The target is a bacterial RHS repeat domain-containing protein.

Target sequence: MFKRQLGVTAETLSFQYDLLGRLVEETTPQGTLNYEYDPLSNLTTLTLPTGQHLNHLYYGSGHLHQLNLDGQLISDMERDDLHREVYRTQGKLTSCFGYDPMGRKSWQFAS

Starting minibinder sequence: GKEEAKEVFDEMLEIFREAGDLFDEDNLEILQNLNFDKFADISPDILYLIFRSLFRNFARKRQ

Co-folded model of the target and the binder:
Amino acid sequence: MFKRQLGVTAETLSFQYDLLGRLVEETTPQGTLNYEYDPLSNLTTLTLPTGQHLNHLYYGSGHLHQLNLDGQLISDMERDDLHREVYRTQGKLTSCFGYDPMGRKSWQFAS
Amino acid sequence: GKEEAKEVFDEMLEIFREAGDLFDEDNLEILQNLNFDKFADISPDILYLIFRSLFRNFARKRQ
Repeated sequence: MFKRQLGVTAETLSFQYDLLGRLVEETTPQGTLNYEYDPLSNLTTLTLPTGQHLNHLYYGSGHLHQLNLDGQLISDMERDDLHREVYRTQGKLTSCFGYDPMGRKSWQFAS
Repeated sequence: GKEEAKEVFDEMLEIFREAGDLFDEDNLEILQNLNFDKFADISPDILYLIFRSLFRNFARKRQ
């Protein structure tokens, strides 16, 4: 069931999904958002109504490692305790390592 | 301008902190480290959409 929010009942939200059932487009009164994913179905790129890209980078576990806006770093793991560079959604590194930040061997990111 | 965007930013970070149980701890940490200075040129309406997207995509899925 979908709940409506107070004060916005006249506005319409529209959603589009890809063949895997992943959200790829959302239209709001403020504009359209587009979503892109890596082969593991992690959200890698949110394209804002302004055309700017909010990029998401992940560890192999699927946990967020970094957010950047058109390449400008807006958050990362400051302490970076794991220091493992096992995955990058930029540059097609998804097949380079079989580890996640917790040192577990991961076999699911090949699907 | 900037003051309205700062208010939206601060409110959204408070929501992440208050709803922290809905997030994986590693994802929550990076979401809570967002820095307003990096968002200073983004309008309040777009900031809201960014935070809503982050919340929707990284909160644990339960309806």

All structures and outcomes described here are computational predictions, untested by experiment.

The first mutant carries the binder swaps D24S and N35Y, both in loops. D24 hydrogen-bonds to target H63, while N35 only grazes target I74. Predicted affinity decreases sharply, and the starting design remains the running best. The mutant cannot be placed reliably on the target, so a lost hydrogen bond and the bulk of tyrosine are only possible causes.

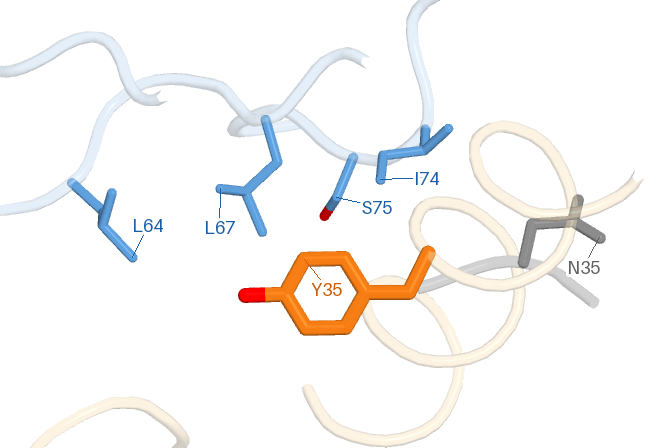
N35Y is laid onto the earlier pose near target L64, L67, I74 and S75, with the old side chain gray, the new one orange and target residues blue. In every panel, a dashed line is a polar contact in that particular model; the text goes by what most predictions agree on, which may be fewer bonds.

The next mutant combines L34F in a loop with D45I and R52H in helix 3. Binder L34 rests on target I74, D45 lies against target Q30, and R52 forms a salt bridge with target E26. It scores far below the starting design. No dependable pose emerges, but histidine, being shorter and mostly neutral, is unlikely to preserve the salt bridge.

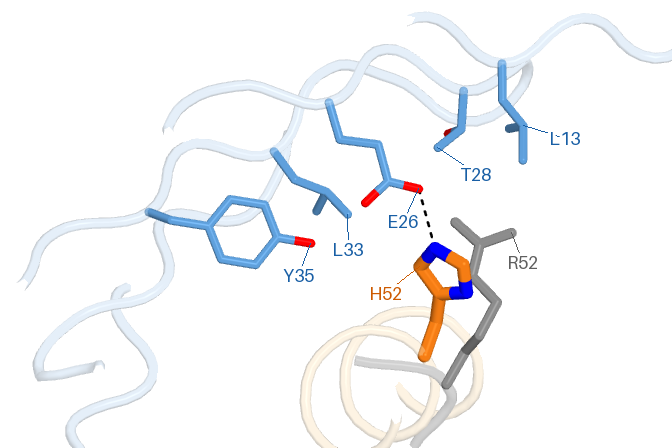
R52H is shown with target L13, E26, T28, L33 and Y35.

E29D shortens a helix 2 residue that touches target M77, and L34Y enlarges the loop residue beside target I74. Together they are predicted to destabilize the complex. The placement is again uncertain, although both aromatic swaps at binder position 34 accompany losses, which suggests that a ring fits poorly there.

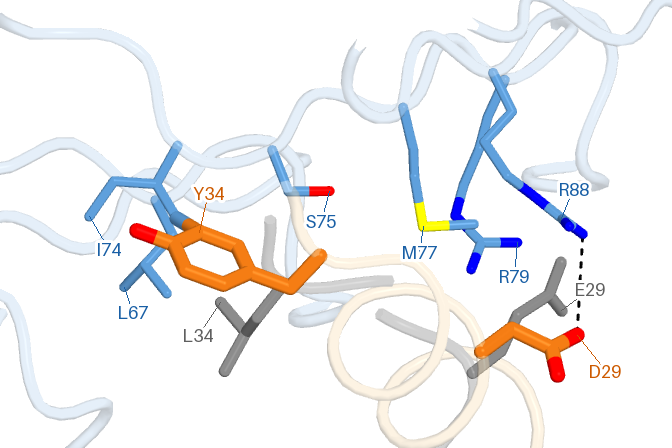
E29D and L34Y appear with target L67, I74, S75, M77, R79 and R88.

N33G and N35D alter the end of helix 2 and the following loop, where binder N33 brushes target I74, S75 and D76, and N35 brushes I74 alone. Predicted affinity increases greatly, and this mutant becomes the running best. The binder shifts, with its G33 backbone hydrogen-bonding to target Q90 and D35 resting on target G91. Binder I30 leaves target L64 for R88 and Q90, and binder N27 gives up its bond to the target L64 backbone. Glycine's flexibility may ease the turn out of the helix, but neither swap can be credited alone.

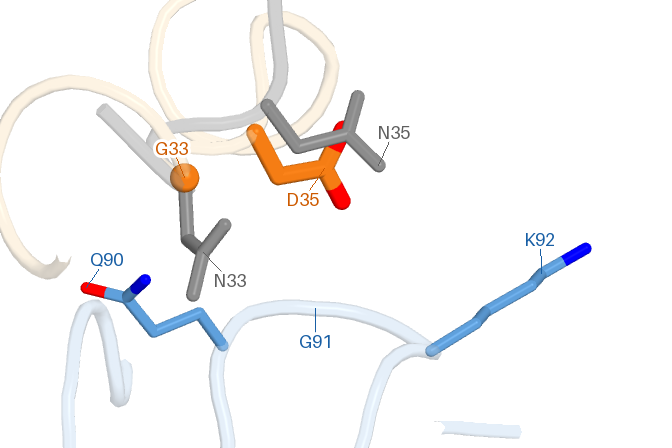
N33G and N35D are shown near target Q90, G91 and K92, with the old binder laid onto the new pose.

With G33 and D35 carried forward, N27D changes a helix 2 residue that now lacks a steady partner, and L34M changes one that skims target I74, S75 and Q90. The mutant underperforms the running best in silico. M34 settles against target L67 and I74, D27 bonds to the target L64 backbone, and the binder moves back toward target H63. These contacts do not explain the loss, though a further acid near binder D24 and D26 might be unfavorable.

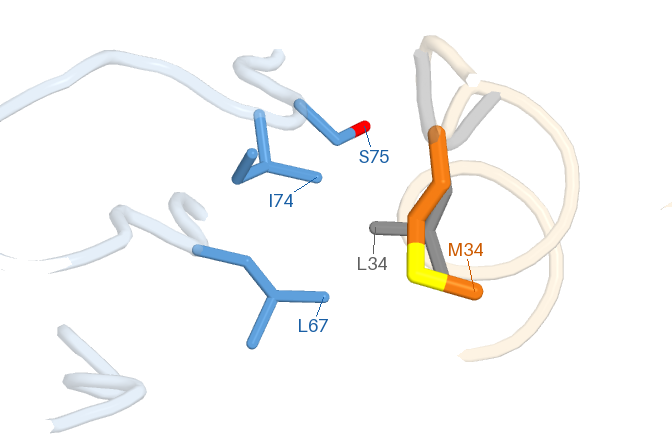
L34M is shown beside target L67, I74 and S75, with the old binder laid onto the new pose.

M12G removes a helix 1 side chain with no lasting target contact, while D45E lengthens the acid touching target Q30. The pair is predicted to destabilize the complex severely. E45 still reaches target Q30, but the pose changes and binder E29 loses a salt bridge to target R88. Glycine within a helix may weaken the binder's own fold.

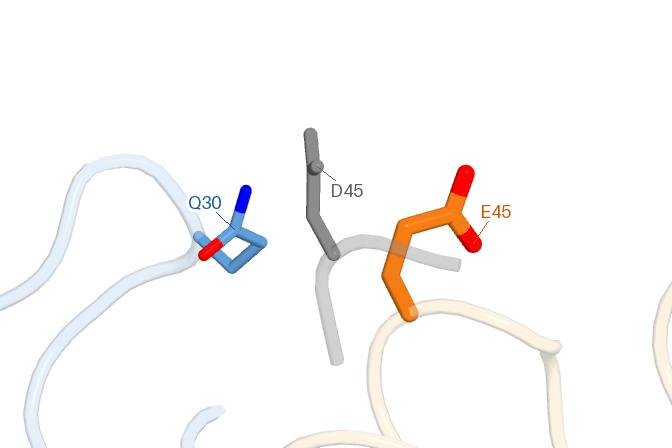
D45E is drawn next to target Q30.

In the running best, binder E29 forms salt bridges with target R88 and K105, and D35 lies on target G91. A mutant bearing E29D and D35H scores far below it. In the altered pose, D29 has no consistent partner and H35 scarcely reaches target I74. Aspartate may be too short to hold the salt bridges, although the histidine could also contribute.

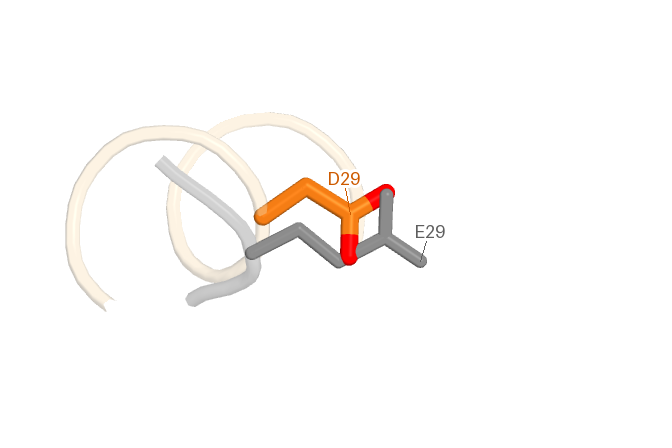
E29D is shown with the old binder laid onto the new pose and no target residue close enough to draw.

E18R, F39V and S53A are spread across the binder. E18 in helix 1 makes no steady contact, loop residue F39 leans on target I74, and S53 in helix 3 lightly touches target Y35, L43 and L46. Predicted affinity decreases. The binder shifts, yet V39 retains target I74 and A53 meets target Y35. Valine plausibly covers less hydrophobic surface than phenylalanine, but the contacts offer no clear cause.

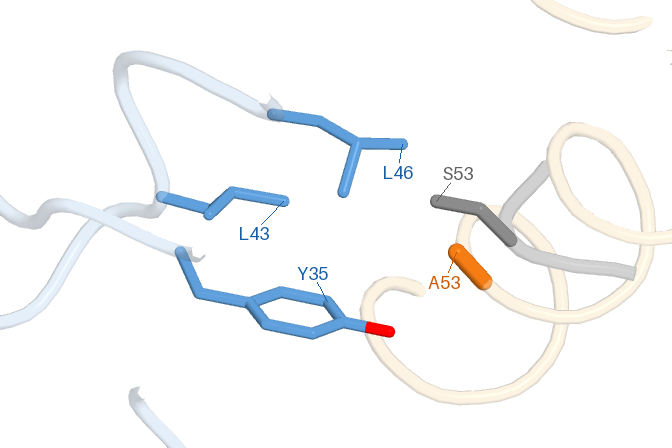
S53A appears among target Y35, L43 and L46.

Another mutant joins L34S to the helix 3 swaps I50Y and R56Y. Binder L34 has only glancing contacts, I50 sits on target L48, and R56 both pairs with target E26 and hydrogen-bonds to target Y35. It underperforms by a wide margin in silico. Y50 reaches target L46, L54 and H56, bonding to the histidine, but S34 remains marginal and Y56 finds no stable partner. Losing both arginine interactions may outweigh anything Y50 adds.

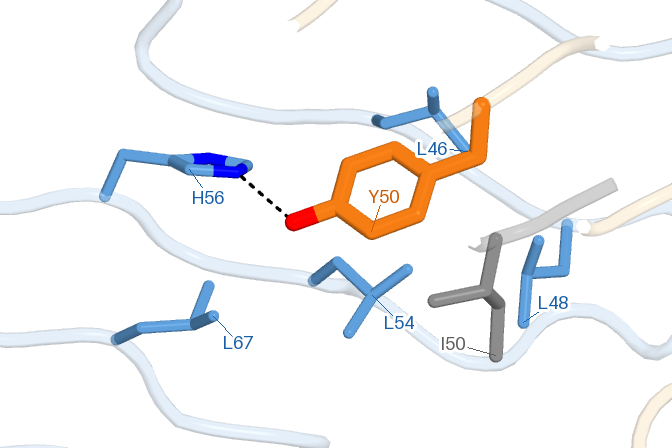
I50Y is shown with target L46, L48, L54, H56 and L67.

F39Y and I42A replace two binder loop residues that cover target I74 and L69, respectively. A large decrease in predicted affinity follows. Y39 makes only faint contact with these residues, A42 disengages, and binder K38 comes away from target Q72 and I74. This hydrophobic patch probably suits neither an added hydroxyl nor a shortened side chain, though their effects cannot be separated.

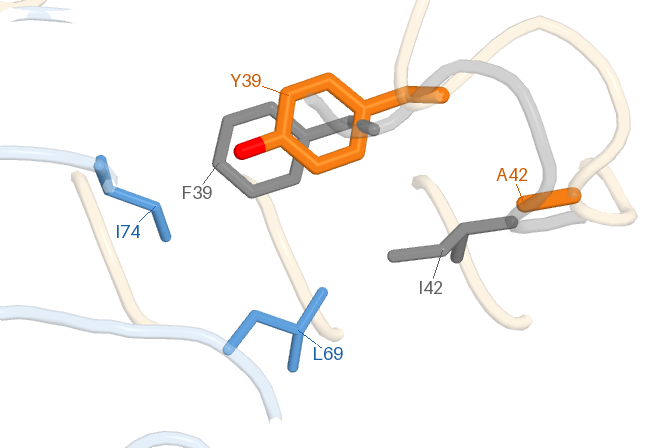
F39Y and I42A are drawn with target L69 and I74.

I30Y, I42Q and S53L arrive together. In helix 2, I30 contacts target M77 and R88 and bonds through its backbone to target Q90; I42 covers target L69, and S53 is only loosely engaged. The mutant scores far below the running best. Y30 adds a hydrogen bond to target S75, Q42 stays on target L69, and L53 meets target L43, L46 and L54. However, binder R56 loses its salt bridge to target E26 and G33 its bond to target Q90, suggesting that the added bulk disturbs nearby interactions.

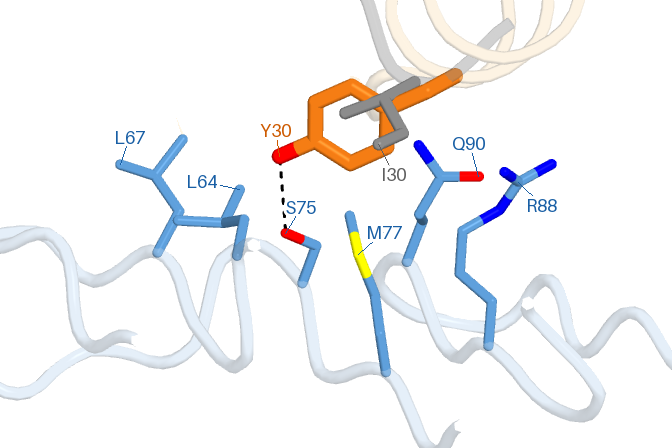
I30Y appears with target L64, L67, S75, M77, R88 and Q90.

Within helix 3, I46T, L54M and N57D alter the binder's contact with target L48, P49 and T50, its light touch on target L54 and L67, and its contact with target L43, respectively. These swaps are predicted to destabilize the complex strongly. T46 keeps only target L48, M54 remains peripheral, and D57 stays against target L43. Placing a hydroxyl and a charge against leucines is a likely cost.

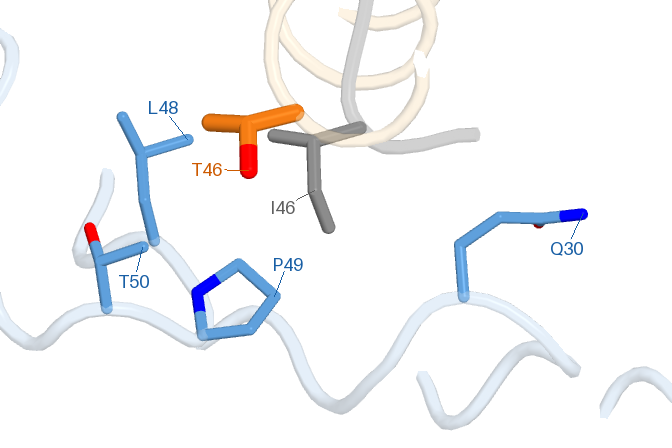
I46T is shown near target Q30, L48, P49 and T50.

N27D is next paired with L54Q. Binder N27 has no regular partner, and binder L54 sits at the edge of target L54 and L67. Predicted affinity decreases steeply. In a shifted pose, D27 bonds to the target L64 backbone and Q54 to target H56. The new hydrogen bonds may not repay the cost of stripping water from polar groups among leucines.

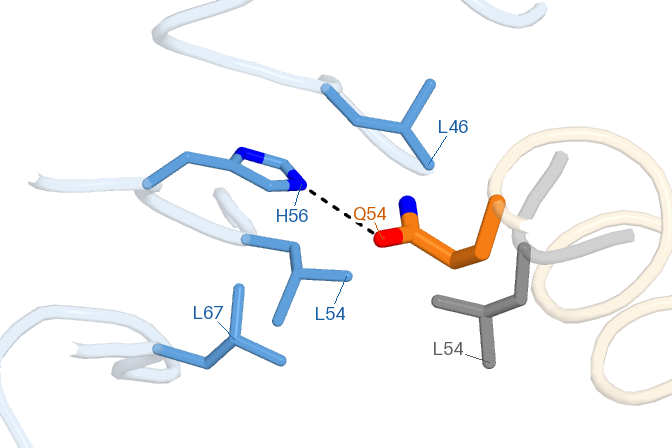
Binder swap L54Q is drawn with target L46, L54, H56 and L67.

I30V, L34M and I50M each exchange one hydrophobic side chain for another. Beforehand, I30 lies against target M77 and R88, L34 grazes target I74, S75 and Q90, and I50 rests on target L48. This mutant outperforms the running best in silico and replaces it. As the binder shifts, V30 nestles among target L64, H65, L67, S75 and M77, with a backbone bond to S75. M34 covers target L67 and I74, M50 spans target L48 and L54, and binder D24 regains target H63. Better hydrophobic fit is a plausible reason, though no swap is isolated and L34M earlier accompanied a loss. The links from binder G33 to target Q90 and from E29 to target R88 disappear, so neither seems essential.

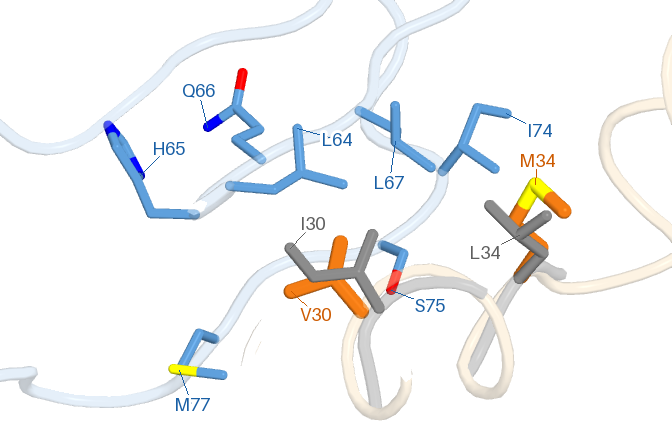
I30V and L34M are shown with target L64, H65, L67, I74, S75 and M77, with the old binder laid onto the new pose.

On this background, F16I changes a helix 1 residue without steady target contact, D45E changes the acid on target Q30, and L54Q changes a leucine now seated against target L54. The result scores far below the running best. I16 remains off the interface, E45 hardly reaches target Q30, Q54 bonds to target H56, and binder D24 loses target H63. The repeated loss with Q54 is consistent with a preference for leucine, although the other swaps may share the cost.

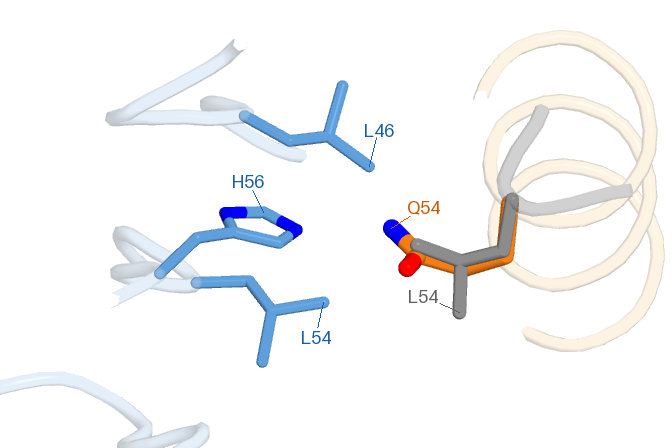
Binder swap L54Q appears beside target L46, L54 and H56.

L31Y, I42N and F58D affect helix 2, a loop and helix 3. Binder L31 touches target L64, I42 now touches target Q52, and F58 lies across target H56, Y58 and L64. The combination is predicted to destabilize the complex greatly. Y31 hydrogen-bonds to target H56 and N42 to target Q52, while D58 ends up beside target L23. A small, charged aspartate probably cannot replace the phenyl ring on this largely aromatic patch.

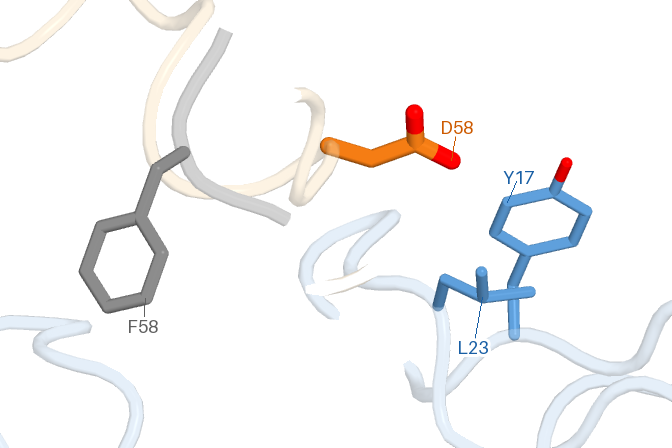
F58D is shown near target Y17 and L23, with the old binder laid onto the new pose.

The best design overall carries I30V, N33G, L34M, N35D and I50M. It scores far above the starting design, and its interface is predicted with confidence.

Final sequence: GKEEAKEVFDEMLEIFREAGDLFDEDNLEVLQGMDFDKFADISPDILYLMFRSLFRNFARKRQ

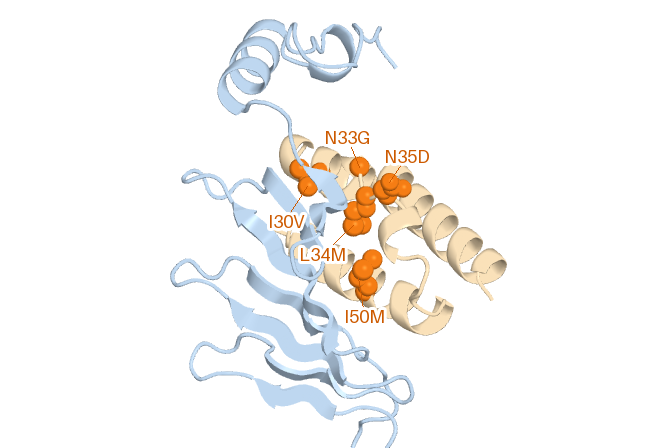
The whole final complex has the target in pale blue and the binder in pale orange, with side chains that differ from the start as orange spheres.

The predictions favor a binder that covers the target's leucine-rich strands with closely fitting hydrophobic side chains. Binder V30, L31 and M34 serve the region around target L64, L67 and I74, where aliphatic residues fare better than the aromatic ones tried. In the loop, F39 covers target L69 and I74, with I42 nearby on target Q52. Along helix 3, I46, L49, M50 and L54 meet target L33, L48, P49 and L54, while F58 supplies a ring for target H56 and Y58.

Polar contacts border this surface. The favored binder keeps arginines at 52 and 56 for target E26, a small serine at 53 for target Y35, D24 for target H63, D26 for target R84 and N27 for the target L64 backbone, along with the G33 and D35 pair. Because every mutant combines swaps, advice on single positions is inferred. Within that limit, the predictions argue against replacing the arginines, changing the length of binder E29 or D45, putting glycine inside helix 1, or introducing polar side chains at binder positions 42, 46, 54 and 58, even where they gain a hydrogen bond.